Side-chain preferences of a minibinder against a Paenibacillaceae peptidase A2 domain

A phenylalanine in a surface loop was the most distinctive residue of the site, offering an aromatic ring beside a methionine and near a set of strands. The target was a peptidase A2 domain-containing protein from Paenibacillaceae, and the starting design was an 82-residue minibinder that faced it with its third and fourth helices.

The target sequence, possibly a single domain of the protein, was: MRIQIQNGLPIVSMTLKQDQKSIHLTNVLFDTGCAATVFDTDLLSRIGIQIDFMNGKAKRMYGIGGTSEICYEQIIPNLKIDTIQFTSFPIQLGSIQEPYGFDGILGIDFMLRAKLKADFESLQIFYSS

The starting binder sequence was: DRPIRSARRLLRQDISNPEFYREAIEMMRRLARSARDRALRREVESQARRLEEAVEKNGDQLDREIIVKVFIRLYRKVRASQ

Predicted complex (target, then binder):
């Protein structure tokens, strides 16, 4: 995984797969200051993921300066992100295009789960084994 | 945009949760009927059906802001296709 600096921000690309469908996201913010990973609801709908009113829950996500956005937290048991299969990892679904235009925000929860090592000298991220 | 403003106005109304859910489901069903693309129509219909089922199971515990955000997202998709 490579880091691209865009407008002073670390941007990464990744492939999401569910069942037989995949989408390649190219504008994902790498954000160690974000506690929860968020993906854009419309983008994930392209691989068949919809808001699950029955089993998910609304969760408010807070930003700098006390701003907040409401996201929908749910588990997507068949979701694979690059090489990592999620079985019980909650993912946030929200509309994140409205101030930033990102496809997603990769938070510390994913980084810990994937055991990532980020090298800002080489601008690379490694999935640790 | 008139449907987006109507959805946001509904969110601010001092009405009961059952009344809110009924209005939101009706807005989604009207959006589905206006969709010319069959795949988008089915997507909107599916989301409306899931909301109806959740209302029946969970009573009135569903978050209003999430419901309005789902409608606005679906409306934008339908509008962009037409």

All structures and changes in binding described here were predicted by computation, and none was measured. Each mutant was compared with the parent sequence, meaning the best design up to that point, and every edit was made in the binder.

The first mutant combined A54M, V70A and R76E. Binder A54 had rested against target F53 and M54, V70 against target I51 and F53, and R76 had formed a salt bridge with target E98. The mutant was inferior by the score, and no reliable binding arrangement emerged. Crowding by methionine, a gap left by alanine or the charge reversal could each have contributed.

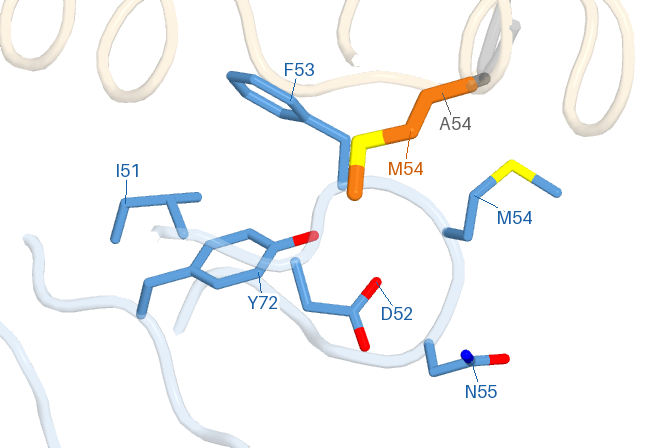
A54M is overlaid on the earlier design's pose near target F53 and M54, with the old side chain gray, the new one orange and target residues blue. These views use one predicted model apiece and draw its polar contacts as dashes; the text goes by what most predictions agree on, which may be fewer bonds.

Q47N, L51I and I66T came next. Binder Q47 had hydrogen-bonded to the backbone of target I51 and, like L51, touched target F53, while I66 lay across target A58, I70, C71 and Y72. By the score, little changed, and the parent sequence was kept. The new isoleucine still met F53, but asparagine lost the hydrogen bond and threonine retained only Y72. Some thinning of these contacts was apparently tolerable.

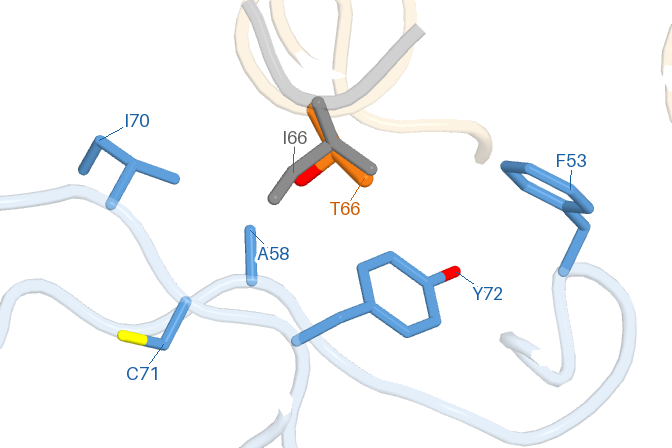
I66T is shown with target A58, I70, C71 and Y72.

Q47H, R50S and L62F replaced the same glutamine, an arginine hydrogen-bonded to target Q50, and a loop leucine that grazed target F53. This combination proved inferior by the score. It could not be placed on the target with confidence, perhaps because neighboring hydrogen bonds from helix 3 were disturbed together.

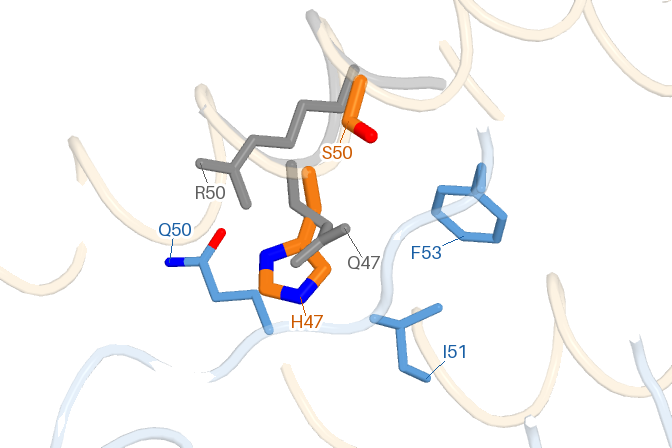
Q47H and R50S are shown beside target Q50, I51 and F53.

Another mutant carried E43H, Q47W and K77H. Besides the glutamine, it altered binder E43, which skimmed target S45 and Q50, and K77, which touched target D42 and hydrogen-bonded to S45. The score rated it inferior. No dependable complex was obtained, so the idea that tryptophan was too bulky for the target loop remained conjecture.

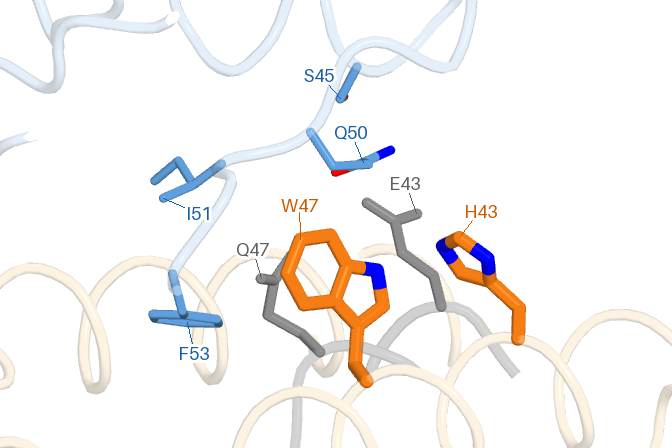
Q47W and E43H appear with target S45, Q50, I51 and F53.

E53A alone shortened a helix 3 glutamate that only brushed target M54. The mutant scored about level with the parent sequence and was not adopted. Alanine made equally faint contact, suggesting a peripheral position.

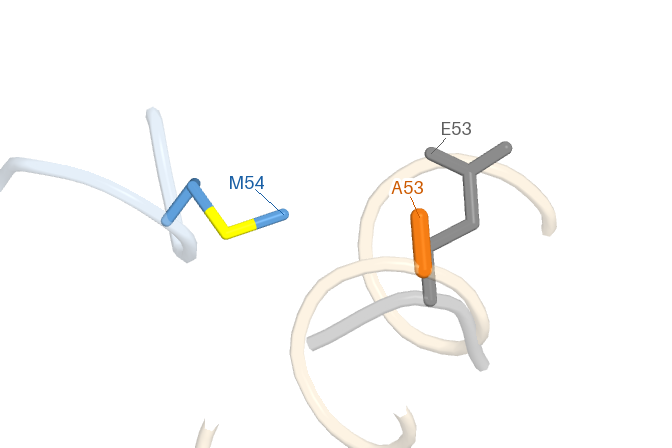
E53A is shown next to target M54.

E43D, L51I and V70I were conservative edits to the glutamate near target S45 and Q50 and to the leucine and valine against target F53. The score was essentially unmoved, and the parent sequence stood. Both isoleucines preserved the earlier packing, while aspartate made no lasting contact. Binder R50 took over the contacts of Q47 with target I51 and F53, and Q47 bonded to target Q50, an exchange that may have balanced out.

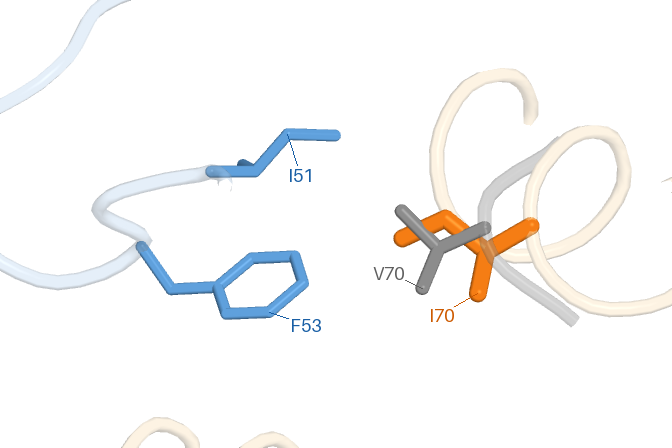
V70I is shown against target I51 and F53.

R42A, Q61G and D63N altered helix 3 and the following loop. Binder R42 and Q61 had no persistent partner on the target, and D63 leaned on target A58. The result was superior by the score and became the parent sequence. Asparagine kept the A58 contact, and the other new residues stayed clear of the target. Elsewhere, binder Q47 shifted its packing from target F53 to Q50, and binder R50 lost its hydrogen bond. These contacts did not explain the gain, although glycine might have eased the turn between helices.

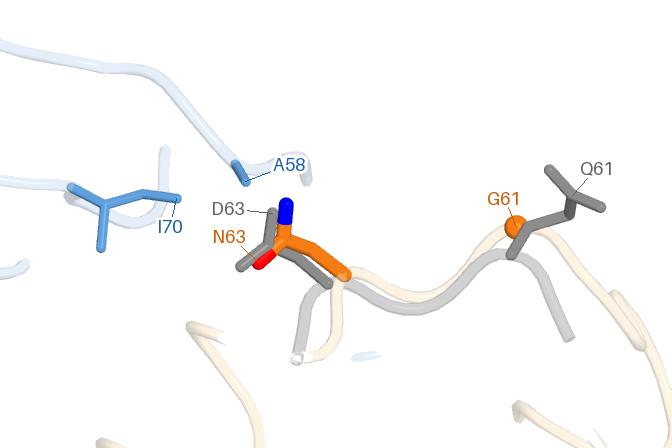
D63N and Q61G appear with target A58 and I70.

R50M then replaced that helix 3 arginine, which now scarcely reached target F53. Superior by the score, this mutant was carried forward. Methionine lay against target D52 and F53, and because the edit was made alone, the improvement belonged to it. A flexible nonpolar chain probably covered this part of the loop better than a poorly engaged charged one.

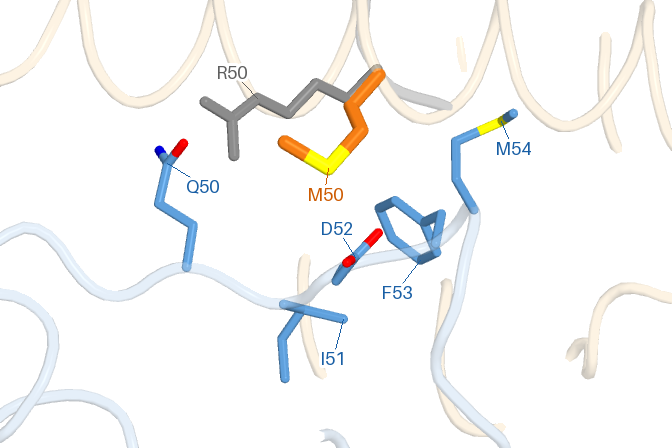
R50M is shown with the target loop from Q50 to M54.

S46N, E53A and I66F were tested together. Binder S46 and E53 had marginal contact with target Q50 and M54, respectively, and I66 sat on target I70, C71 and Y72. The score placed the mutant as inferior. Asparagine gained a hydrogen bond to Q50 and phenylalanine also reached target I51 and F53, but binder M50 left F53 and A54 left M54. The larger ring may have won its contacts by displacing helix 3.

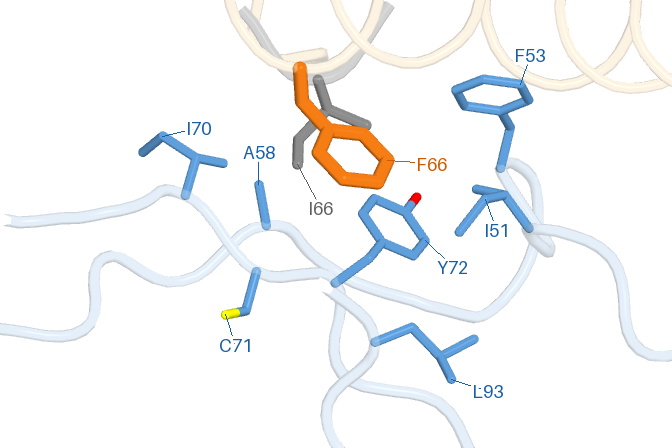
I66F is shown among target I51, F53, I70, C71 and Y72.

In the mutant bearing E43R, K57R and E65S, the replaced residues had varied roles. Binder E43 had made a backbone hydrogen bond to target Q50, K57 had touched target M54, and E65 had paired with target R60 while resting on I70. It was far inferior by the score and yielded no trustworthy complex. Loss of the R60 salt bridge was a plausible cause, though not an isolated one.

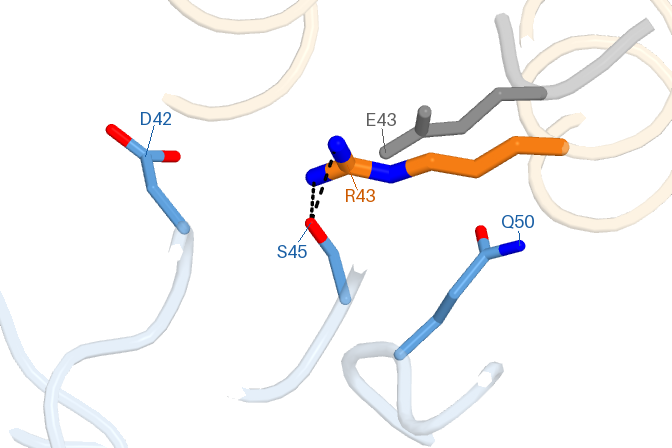
E43R appears near target D42, S45 and Q50.

L40V changed a helix 3 leucine that had no regular contact with the target. The score was comparable, and the edit was set aside. Valine likewise stayed off the interface, and the loss of a hydrogen bond from binder K69 to the backbone of target I70 seemed to cost little.

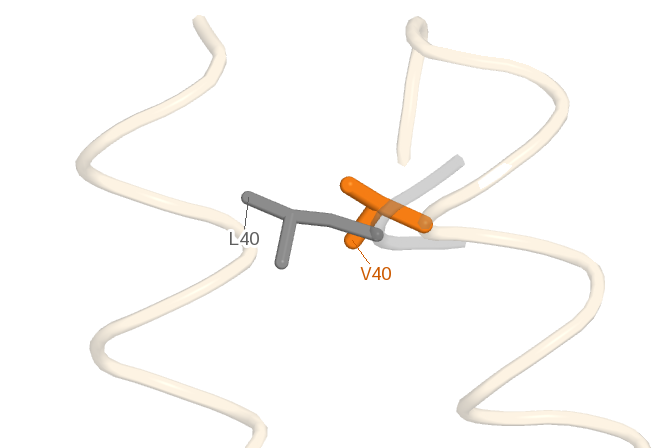
L40V is shown with no target residue close enough to draw.

D37V, E53A and V70T involved a loop aspartate away from the interface, the glutamate bordering target M54, and the helix 4 valine on target I51 and F53. By the score this mutant was far superior, and it became the parent sequence. Threonine kept only F53, the other new residues added no contacts, and binder M50 ceased to pack against F53. The contacts therefore left the gain unexplained. E53A alone had been neutral in the starting design, which hinted at D37V, V70T or a joint effect.

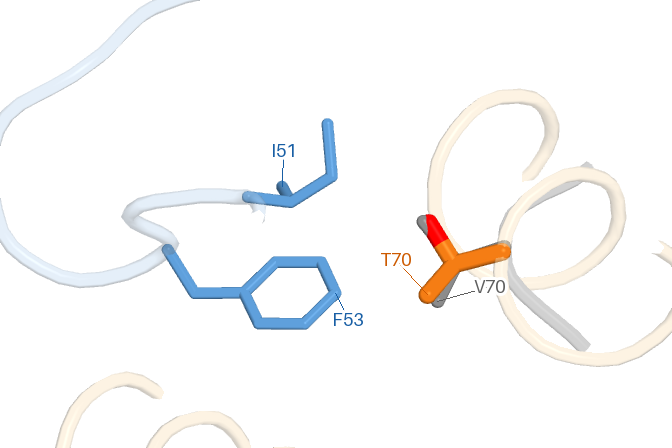
V70T is shown beside target I51 and F53.

A54D introduced a charge where alanine had nestled against target F53 and M54. This single edit was far inferior by the score. Aspartate kept both contacts and added a hydrogen bond to the M54 backbone, but it lay close to target D52. Repulsion between the carboxylates, with the cost of shielding a charge from water, probably outweighed the new bond.

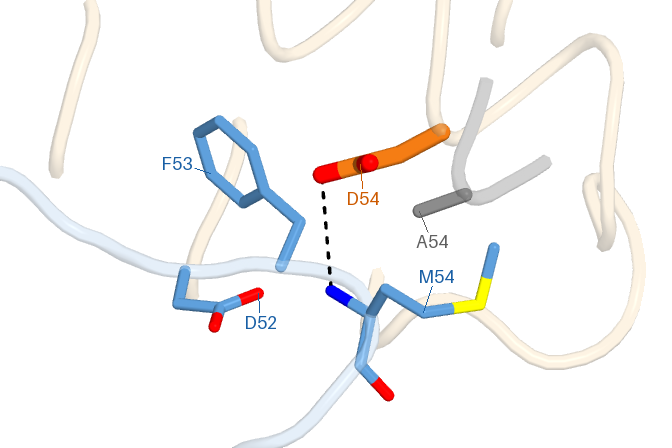
A54D appears with target D52, F53 and M54.

N58D, I66E and K69R followed. Binder N58 had grazed target M54, I66 had covered target A58, I70, C71 and Y72, and K69 had formed a salt bridge with target E69 while touching I70. The mutant emerged far inferior by the score, with no convincing placement on the target. Glutamate facing a largely nonpolar patch was the likeliest liability, although the other edits could not be excluded.

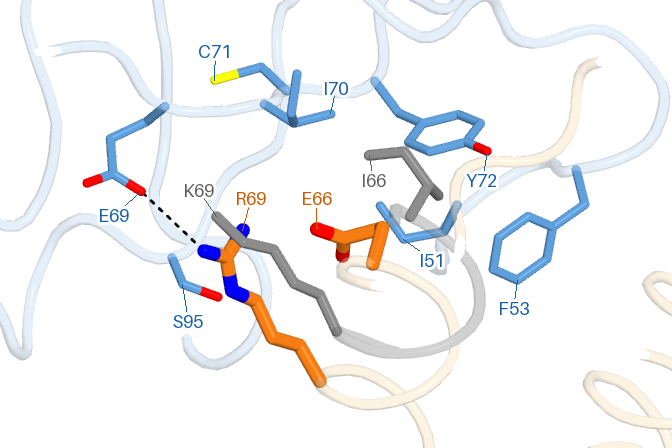
I66E and K69R are shown with target E69, I70, C71 and Y72.

L51F, I66T and K77R changed the leucine on target F53, the isoleucine on the strand patch and the lysine bonded to target S45. The score judged the combination far inferior, and its binding geometry was uncertain. Since I66T had been tolerated in an earlier mutant, suspicion fell more on crowding by phenylalanine, on the arginine, or on the edits acting together.

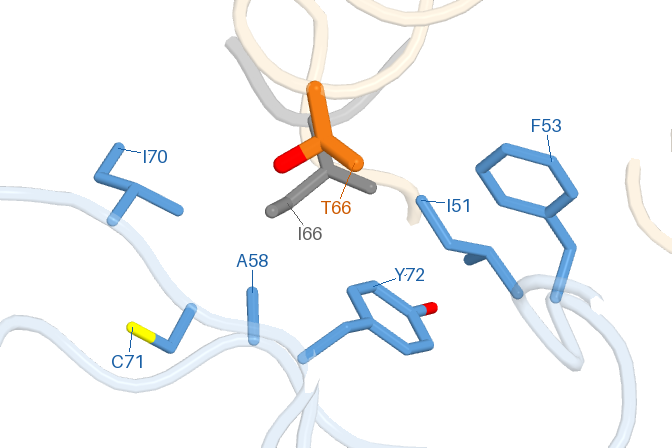
I66T is shown near target F53, A58, I70 and Y72.

A53L, A54G and I66F replaced the alanine at the edge of target M54, the alanine against target F53 and M54, and the same isoleucine. This mutant was inferior by the score. Leucine engaged M54 and phenylalanine added target I51, but glycine hardly reached the loop and binder M50 lost target D52. Glycine may have loosened the packing and the helix, or the aromatic ring may have fitted poorly.

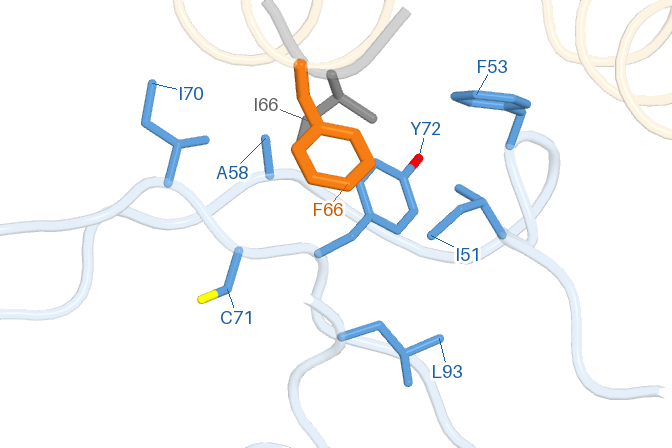
I66F appears among target I51, A58, I70, C71 and Y72.

N63D, E65H and K69G restored the aspartate beside target A58 and replaced the residues salt-bridged to target R60 and E69. The outcome by the score was inferior. Aspartate still touched A58 and histidine still touched target I70, but glycine made no stable contact. Both salt bridges were gone, which probably mattered, although the reversion could also have contributed.

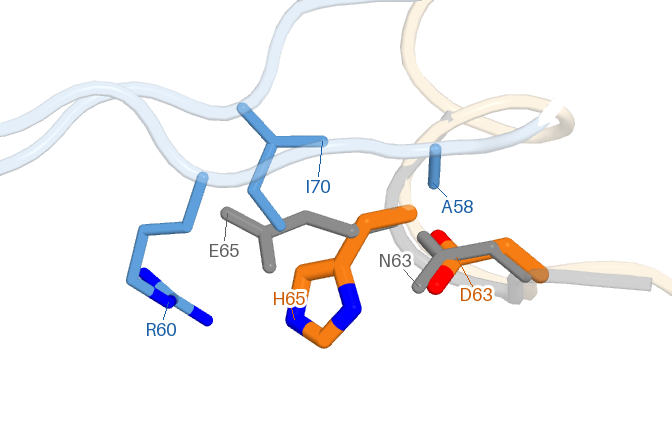
E65H and N63D are shown with target A58, R60 and I70.

Q47K, K57R and R73V spanned both contacting helices. Binder Q47 had engaged target Q50, F53 and the I51 backbone, K57 had touched target M54, and R73 had lain on target T41 and formed a salt bridge with D42. The mutant was far inferior by the score, and the binder adopted a different pose. Lysine now met target I51, Y72 and S95, arginine met target Q50, and valine met target R60 and I70. The original polar contacts may have helped to fix the orientation.

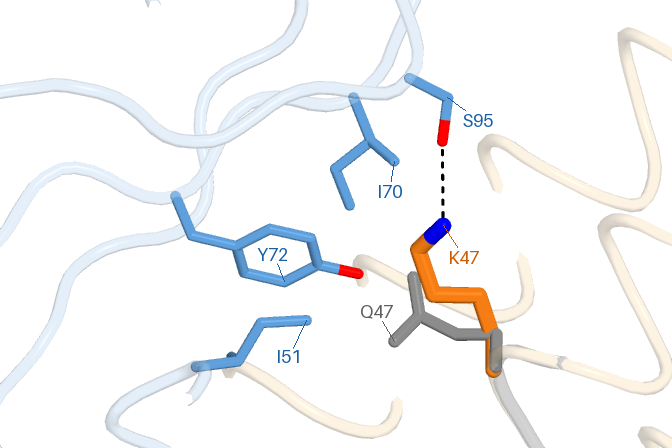
Q47K is shown near target I51, I70, Y72 and S95, with the old binder overlaid on the new pose.

The best design overall carried D37V, R42A, R50M, E53A, Q61G, D63N and V70T. It was far superior to the start by the score, and its interface was predicted with confidence.

Its sequence was: DRPIRSARRLLRQDISNPEFYREAIEMMRRLARSARVRALRAEVESQARMLEAAVEKNGDGLNREIIVKTFIRLYRKVRASQ

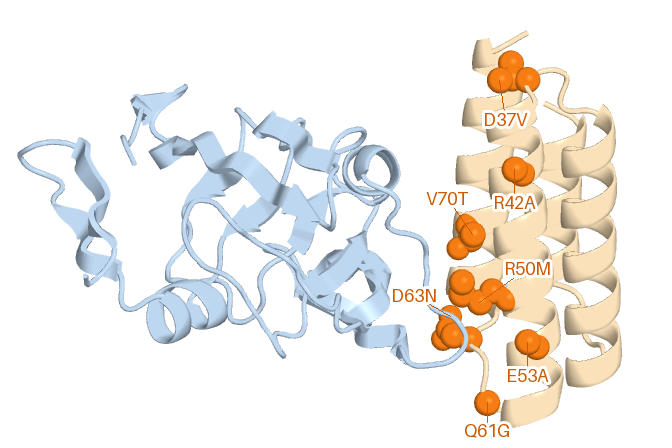
The whole final complex is shown with the target pale blue, the binder pale orange and the side chains that differ from the start as orange spheres.

Overall, the predictions favored uncharged side chains around target F53 and its loop: methionine at binder position 50, leucine or isoleucine at 51, and alanine at 54. Position 70 held threonine in the best design and also accepted valine or isoleucine. Binder I67 and K57 added packing against target F53 and M54, respectively, and I66 covered the adjacent strands. Around this center, the favored design kept polar partners, with binder Q47 at the backbone of target I51, binder E65, K69 and R73 opposite target R60, E69 and D42, and binder K77 at target S45.

The clearest thing to avoid, according to the predictions, was aspartate at binder position 54, close to target D52. More tentatively, because the edits came in groups, they disfavored aromatic residues at 47, 51 and 66, a charge at 66, and removal of the surrounding salt bridges. Additional contacts did not in themselves improve predicted binding.